An acidic protein with a small nonpolar patch poses an awkward problem: a binder has to cover exposed hydrocarbon while accommodating the carboxylates around it and, at this site, an arginine as well. The target is a DUF768 domain-containing protein from Acetobacteraceae, and the binder is an antibody Fv. The structures are computed, and every effect on binding is a judgement drawn from the modelled interface rather than a measurement.

Target sequence: MTGEDIDEWLDSWIEAHHQNWGEPSQAVAACLADAEKSGISPRDLNDAANGDLETYLQEEAEAIAEASDEAPEGF

Starting design: VH: QVQLVQSGAEVKKPGSSVKVSCKASGGTLTNVFIHWVRQAPGQGLEWMGEILPLIDWTDYNQRFKGRVTITADESTSTAYMELSSLRSEDTAVYYCARSLLDTPAPYIDIWGQGTLVTVSS VL: DIVMTQTPLSLSVTPGQPASISCRSSQSLVLGGGVNALHWYLQKPGQSPQLLIYEASNRASGVPDRFSGSGSGTDFTLKISRVEAEDVGVYYCMQTFSSPPTFGQGTKLEIK

Backbone model:
Amino acid sequence: MTGEDIDEWLDSWIEAHHQNWGEPSQAVAACLADAEKSGISPRDLNDAANGDLETYLQEEAEAIAEASDEAPEGF
Amino acid sequence: QVQLVQSGAEVKKPGSSVKVSCKASGGTLTNVFIHWVRQAPGQGLEWMGEILPLIDWTDYNQRFKGRVTITADESTSTAYMELSSLRSEDTAVYYCARSLLDTPAPYIDIWGQGTLVTVSS
Amino acid sequence: DIVMTQTPLSLSVTPGQPASISCRSSQSLVLGGGVNALHWYLQKPGQSPQLLIYEASNRASGVPDRFSGSGSGTDFTLKISRVEAEDVGVYYCMQTFSSPPTFGQGTKLEIK
Repeated sequence: MTGEDIDEWLDSWIEAHHQNWGEPSQAVAACLADAEKSGISPRDLNDAANGDLETYLQEEAEAIAEASDEAPEGF
Repeated sequence: QVQLVQSGAEVKKPGSSVKVSCKASGGTLTNVFIHWVRQAPGQGLEWMGEILPLIDWTDYNQRFKGRVTITADESTSTAYMELSSLRSEDTAVYYCARSLLDTPAPYIDIWGQGTLVTVSS
Repeated sequence: DIVMTQTPLSLSVTPGQPASISCRSSQSLVLGGGVNALHWYLQKPGQSPQLLIYEASNRASGVPDRFSGSGSGTDFTLKISRVEAEDVGVYYCMQTFSSPPTFGQGTKLEIK
């Protein structure tokens, strides 16, 4: 799985889950667990998130909320 | 401050197994990788594997051909490494070590004191 | 596996003089965001390794400013501006770009 494939997987995961991912630590754990099920290691997922998955998820959720009428849950 | 405290030295016979413990004192195993690294007498450092206890994820150095098993118990903040089918060349100091999950590159920032395992007949 | 090659393997330095250790990787260590997954450790006699430099150039907490790291891609350098007696030990570079993480062979620093 290439770095671009992981980027796309992560973007898709965020789109599907941002409304229900709870507290930041729970979102990170859920993302890591789902990525592992898709064959993406924690190291590779974290690399795709520029070394800080929690911040990456928070920033992407904020961007989605600004593009829509809905605020992300847990943020 | 967090410390990694390992179990004591062991003397083993060839063909047996050893299980080394690594307890996080003053902290937890939350959002960290626990690595196992060994050092044969007078030699350099060799990475054996790691665990991310948060999701029970492991990765192993294929050089050990499935002889290594790494586990963790978050309730006791303790990680374990078991090396089976011991040979004399497995005589080494075994270190546990920690890296933080949320860093750009997962560097080790804390090392245990090391556990000497001697394999002799 | 990524091969990490250190030079020299041994240094003997007069106190107060500079020291320089090179680490070269068999492939680039640049991660997303431009970070180099290369770290330096010191193992003092009879002790566990300790972190000196992370991500090529960042000093770890409590590490004196006489230690500095530089380099990018495949070629990295650790410098000690003025060697002190407490700096004796073996220096290792380590890559965490890909699994398995690997170490250089080590560079033994002695005072002469």

Numbering runs sequentially along each chain, and antibody residues are marked VH or VL. At the start, VH Phe33, Leu52 and Trp57 gather around target Pro42, while VH Leu54 and Ile55 lie against a target helix at Ala29, Leu32 and Ala33. Target Arg43 forms a salt bridge with VH Glu50, and VL Leu31 rests on target Asp47. Each mutant is built on and compared with the template, the best design so far.

With valine in place of VH Leu52, the predicted interaction loses strength against the template. The leucine, in CDR-H2, sits against target Pro42, and the mutant cannot be placed reliably on the target. Valine is still nonpolar but shorter, so it probably lacks the reach.

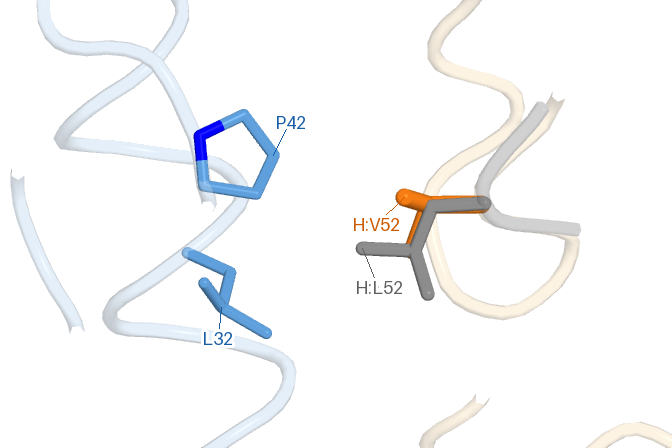
Valine in place of VH Leu52, with the old side chain gray, the new one orange, and target Leu32 and Pro42 blue. Throughout, dashed lines are the polar contacts of just the one model drawn; the text goes by what most predictions agree on, which may be fewer bonds.

If the binder takes valine in place of VH Leu101 and glutamate in place of VH Pro106, its complex is predicted to form less readily. In the template's CDR-H3, the leucine backbone hydrogen-bonds to target Asn46 and the proline leans on target Arg43. A glutamate could in principle pair with that arginine, but the mutant's binding geometry is uncertain, and the two effects cannot be separated.

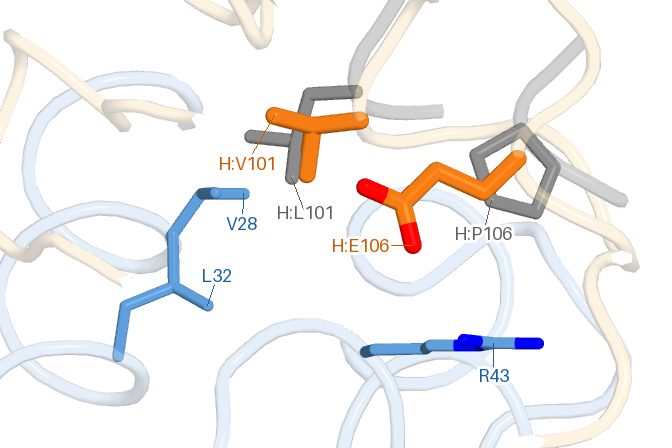
Valine in place of VH Leu101 and glutamate in place of VH Pro106, with target Val28, Leu32 and Arg43.

Given threonine in place of VH Leu101 and serine in place of VL Gly33, the mutant is expected to fall short of the template in binding. The glycine, in CDR-L1, only grazes target Asn50, whereas the leucine supplies the backbone bond to Asn46. With no dependable model of the new complex, either replacement could be responsible.

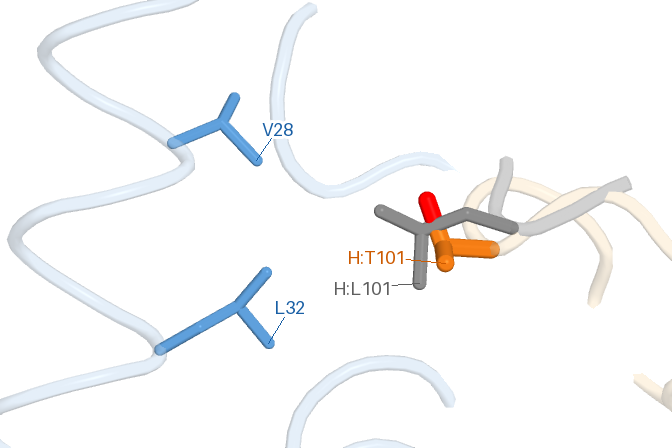
Threonine in place of VH Leu101, near target Val28 and Leu32.

Lysine in place of VH Trp57 makes the predicted interaction far weaker than the template's. The indole, in CDR-H2, spreads across target Glu36, Ser41 and Pro42. Lysine might seem a partner for Glu36, yet the mutant finds no convincing orientation, presumably because a thin, flexible chain cannot replace a broad ring.

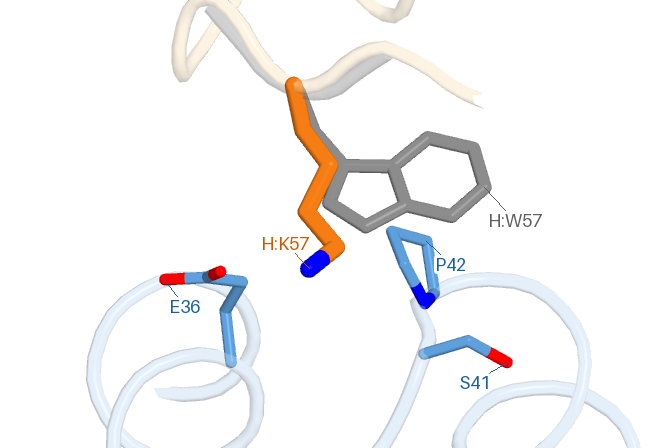
Lysine in place of VH Trp57, laid onto the template's pose beside target Glu36, Ser41 and Pro42.

With glutamine in place of VH Trp57, the complex is predicted to form far less readily. Again the binder cannot be positioned with confidence. Since a neutral polar residue also fares badly, the likely cause in both cases is the loss of the ring's packing.

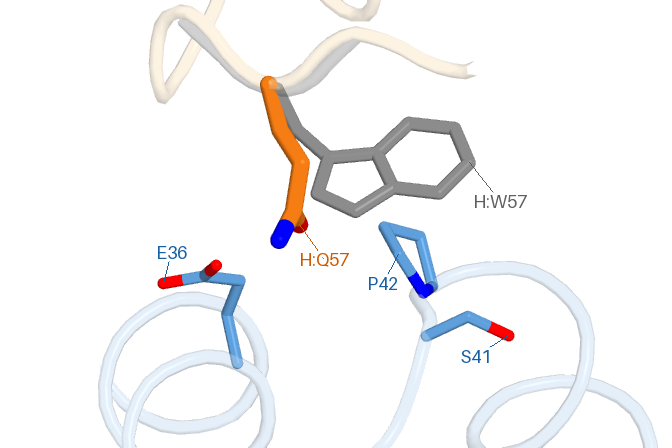
Glutamine in place of VH Trp57, superposed on the template's pose with target Glu36, Ser41 and Pro42.

Given serine in place of VL Gly32, the mutant is expected to surpass the template in binding. The glycine hardly meets target Asp47, whereas the serine hydrogen-bonds to it. A small hydroxyl donor suits an exposed carboxylate, which plausibly explains the gain. This mutant becomes the template.

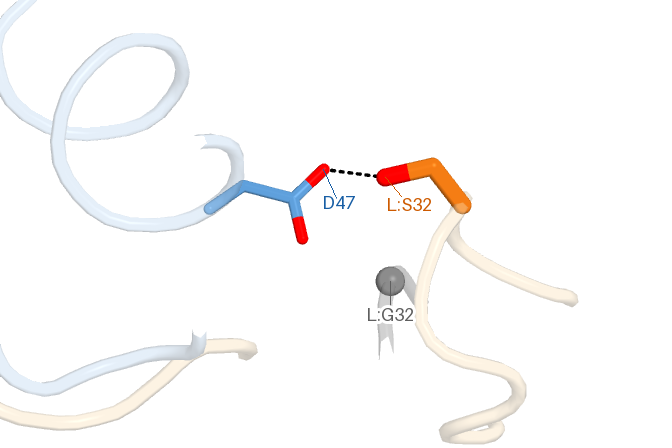
Serine in place of VL Gly32, beside target Asp47.

With lysine in place of VL Ser32, the predicted interaction keeps about the same strength. The hydrogen bond to target Asp47 gives way to a salt bridge with target Asp7, and the VL Thr96 backbone picks up a bond to target Arg43. It looks like an even trade, and serine stays.

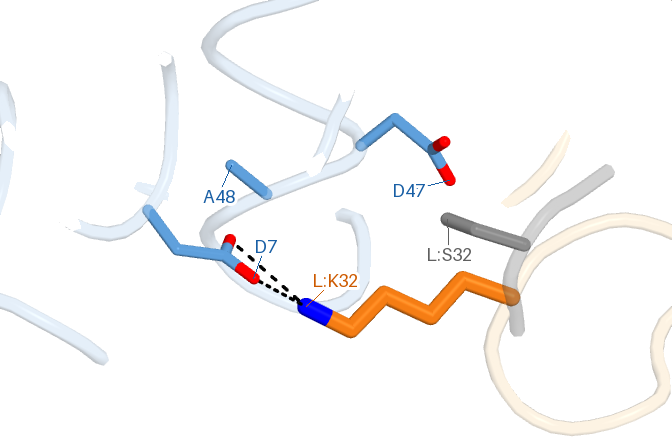
Lysine in place of VL Ser32, with target Asp7, Asp47 and Ala48.

If the binder takes tyrosine in place of VH Phe33 and leucine in place of VH Asp102, its complex is predicted to form far more readily. The aspartate sits close to target Asp52, like charge against like, while the leucine just brushes target Asn46 and the stretch from Gly51 to Glu54. The tyrosine, in CDR-H1, exchanges phenylalanine's packing on Pro42 for light contact with Pro42 and Arg43. Relief of repulsion is a reasonable reading, though neither replacement is tested alone. Both are carried forward.

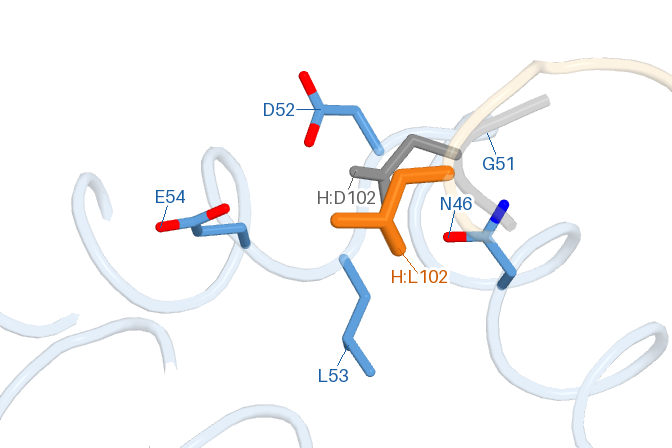
Leucine in place of VH Asp102, with target Asn46 and Gly51 through Glu54.

Given glutamate in place of VH Leu54, the mutant is expected to fall far short of the template. The leucine lies against target Ala29, which the glutamate scarcely reaches. Contacts appear elsewhere, including VH Tyr33 on target Pro42 and VH Leu102 on target Leu53, but apparently cannot offset putting a charge by a nonpolar helix face.

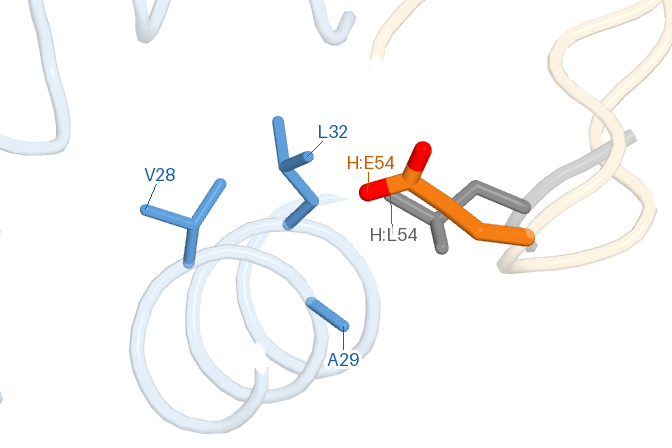
Glutamate in place of VH Leu54, with target Val28, Ala29 and Leu32.

With valine in place of VH Tyr33 and threonine in place of VH Leu102, the predicted interaction loses a great deal of strength. Both template residues touch the target only lightly, and the mutant has no trustworthy placement, so the contacts do not explain so large a loss. Bulk may matter at either position or both.

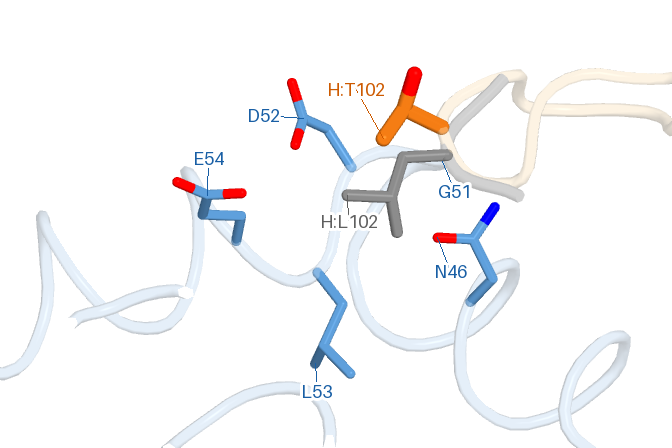
Threonine in place of VH Leu102, with target Asn46 and Gly51 through Glu54.

If the binder takes leucine in place of VL Pro101, its complex is predicted to form more readily. The proline, in CDR-L3, has no consistent contact with the target, but the leucine packs against Arg43, probably exploiting the arginine's aliphatic stem. VH Tyr33 gains a hydrogen bond to the Arg43 backbone, and the backbones of VH Leu101 and Thr103 regain bonds to target Asn46 and Gly51, respectively. Packing is lost between VH Leu101 and target Leu32, and between VH Pro106 and Arg43. This is the new template.

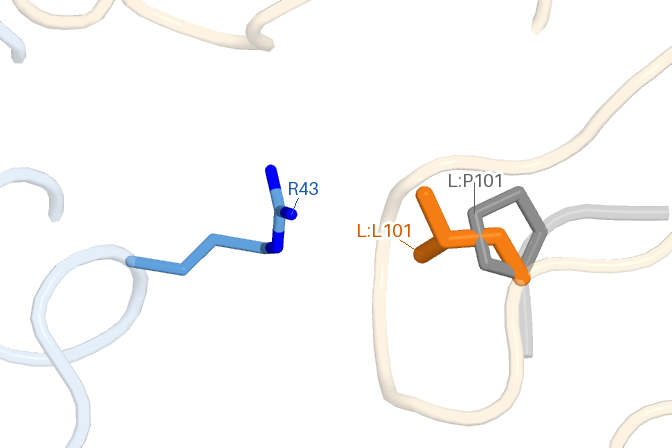
Leucine in place of VL Pro101, beside target Arg43.

Given arginine in place of VH His35, the mutant is expected to bind far less well than the template. The histidine, in CDR-H1, lies at the fringe of target Arg43, and its replacement brings a positive charge close to that residue. Repulsion, perhaps with crowding, seems to outweigh a new salt bridge from VH Asp59 to Arg43.

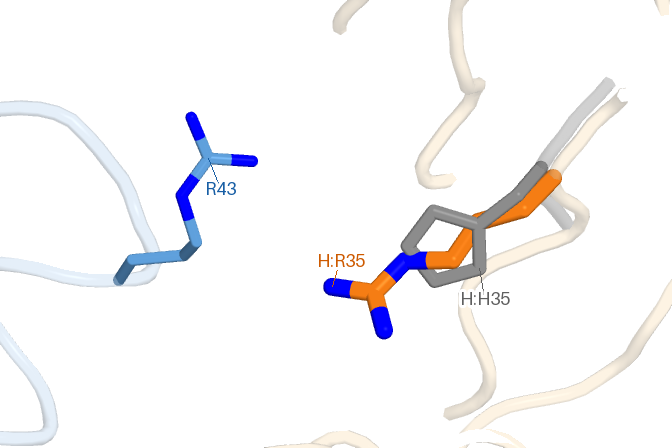
Arginine in place of VH His35, beside target Arg43.

With threonine in place of VL Ser32 and alanine in place of VL Thr96, the predicted interaction weakens. The new threonine still hydrogen-bonds to target Asp47 and packs against it, but lacks serine's bond to that residue's backbone. The alanine gives up a glancing contact with target Arg43, and VH Tyr33 loses its bond there. Either replacement may carry the cost.

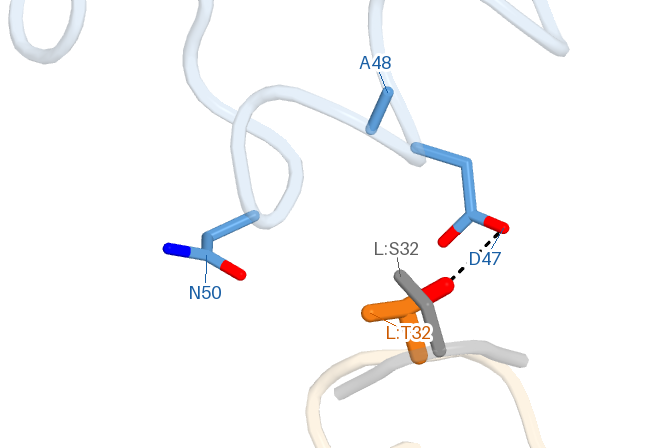
Threonine in place of VL Ser32, with target Asp47, Ala48 and Asn50.

If the binder takes arginine in place of VL Ser32, its complex is predicted to form about as readily. The arginine keeps the bond from its own backbone to target Asp47, lies along Asp47 and Ala48, and reaches Asp7 for a salt bridge and the Gly3 backbone for a hydrogen bond. Serine's side-chain bonds disappear, as does the bond from VH Tyr33 to Arg43. Gains and losses appear to cancel, and serine is retained.

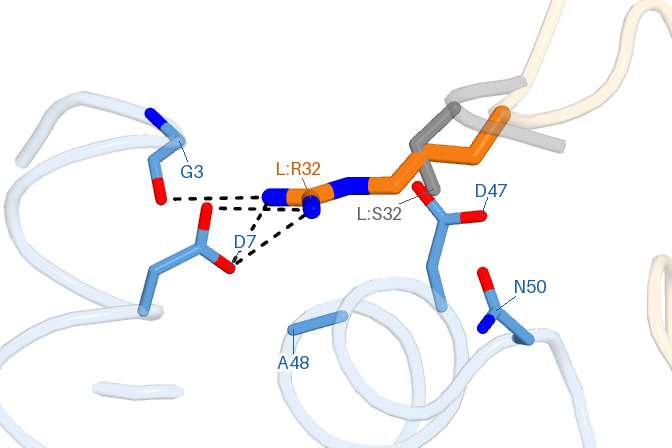
Arginine in place of VL Ser32, with target Gly3, Asp7, Asp47, Ala48 and Asn50.

Given threonine in place of VH Leu101, this time alone, the mutant is expected to fall short of the template. The backbone bond to target Asn46 fades to a faint contact, VH Thr103 loses its bond to target Gly51, and VH Tyr33 trades its Arg43 bond for packing. A beta-branched side chain here may disturb the CDR-H3 backbone, which would also fit the earlier paired replacements involving valine and threonine.

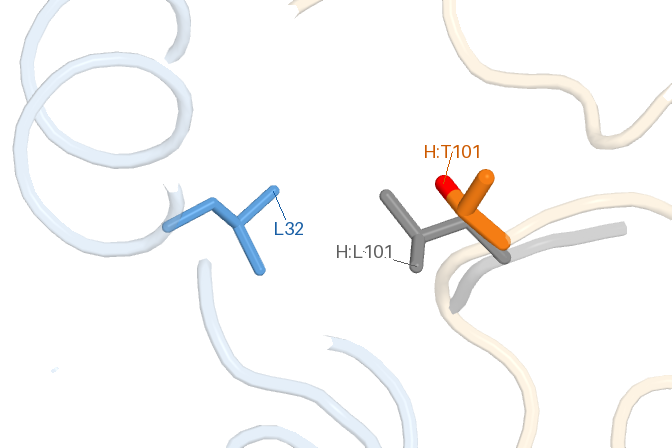
Threonine in place of VH Leu101, near target Leu32.

Alanine in place of VH Ile55 leaves the predicted interaction far weaker. The isoleucine spans target Ala29, Leu32 and Ala33, whereas alanine reaches only Leu32. Uncovering that helix face probably costs much more than VH Trp57 recovers by settling against target Ser41.

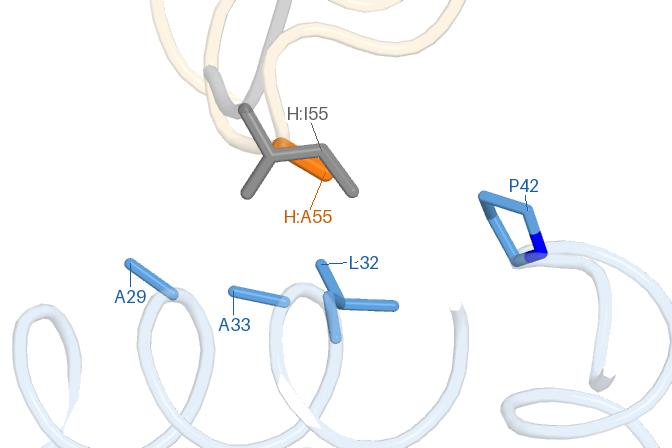
Alanine in place of VH Ile55, with target Ala29, Leu32, Ala33 and Pro42.

With histidine in place of VH Leu102, the complex is predicted to form less readily. The leucine skims target Asn46 and Gly51 through Glu54, and the histidine only Val28 and Gly51. A rigid polar ring may fit this surface less well, though such light contacts are thin evidence.

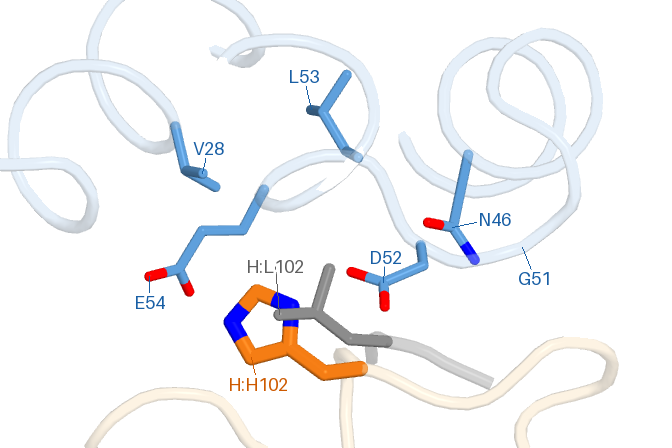
Histidine in place of VH Leu102, with target Val28, Asn46 and Gly51 through Glu54.

The best design overall differs from the start by VH Tyr33, VH Leu102, VL Ser32 and VL Leu101. It is predicted to bind far better, and its interface is modelled with confidence.

Final design: VH: QVQLVQSGAEVKKPGSSVKVSCKASGGTLTNVYIHWVRQAPGQGLEWMGEILPLIDWTDYNQRFKGRVTITADESTSTAYMELSSLRSEDTAVYYCARSLLLTPAPYIDIWGQGTLVTVSS VL: DIVMTQTPLSLSVTPGQPASISCRSSQSLVLSGGVNALHWYLQKPGQSPQLLIYEASNRASGVPDRFSGSGSGTDFTLKISRVEAEDVGVYYCMQTFSSPLTFGQGTKLEIK

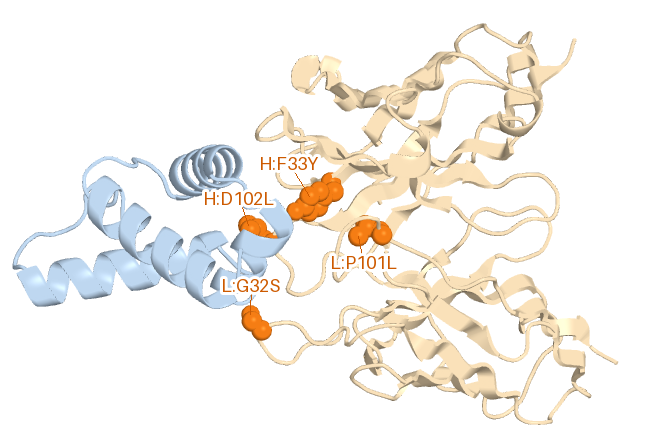
The whole final complex, with the target pale blue, the binder pale orange, and side chains that differ from the start as orange spheres.

The predictions favor a full nonpolar cover over target Pro42 and the helix face from Ala29 to Ala33: a broad aromatic ring at VH 57 and large aliphatic side chains at VH 52, 54 and 55. Smaller or polar residues are best avoided there. Around target Arg43, the favored arrangement has VH Glu50 for the charge, VL Leu101 for packing and VH Tyr33 for the backbone, with no arginine at VH 35.

In CDR-H3, the predictions prefer leucine to threonine at VH 101, with backbone bonds to target Asn46 and Gly51 intact. At VH 102 they prefer leucine to histidine, and probably to an acid facing target Asp52. At VL 32 they favor a hydrogen-bond donor that can reach a target aspartate: serine suffices for Asp47, and lysine or arginine reaches Asp7 with no further predicted gain.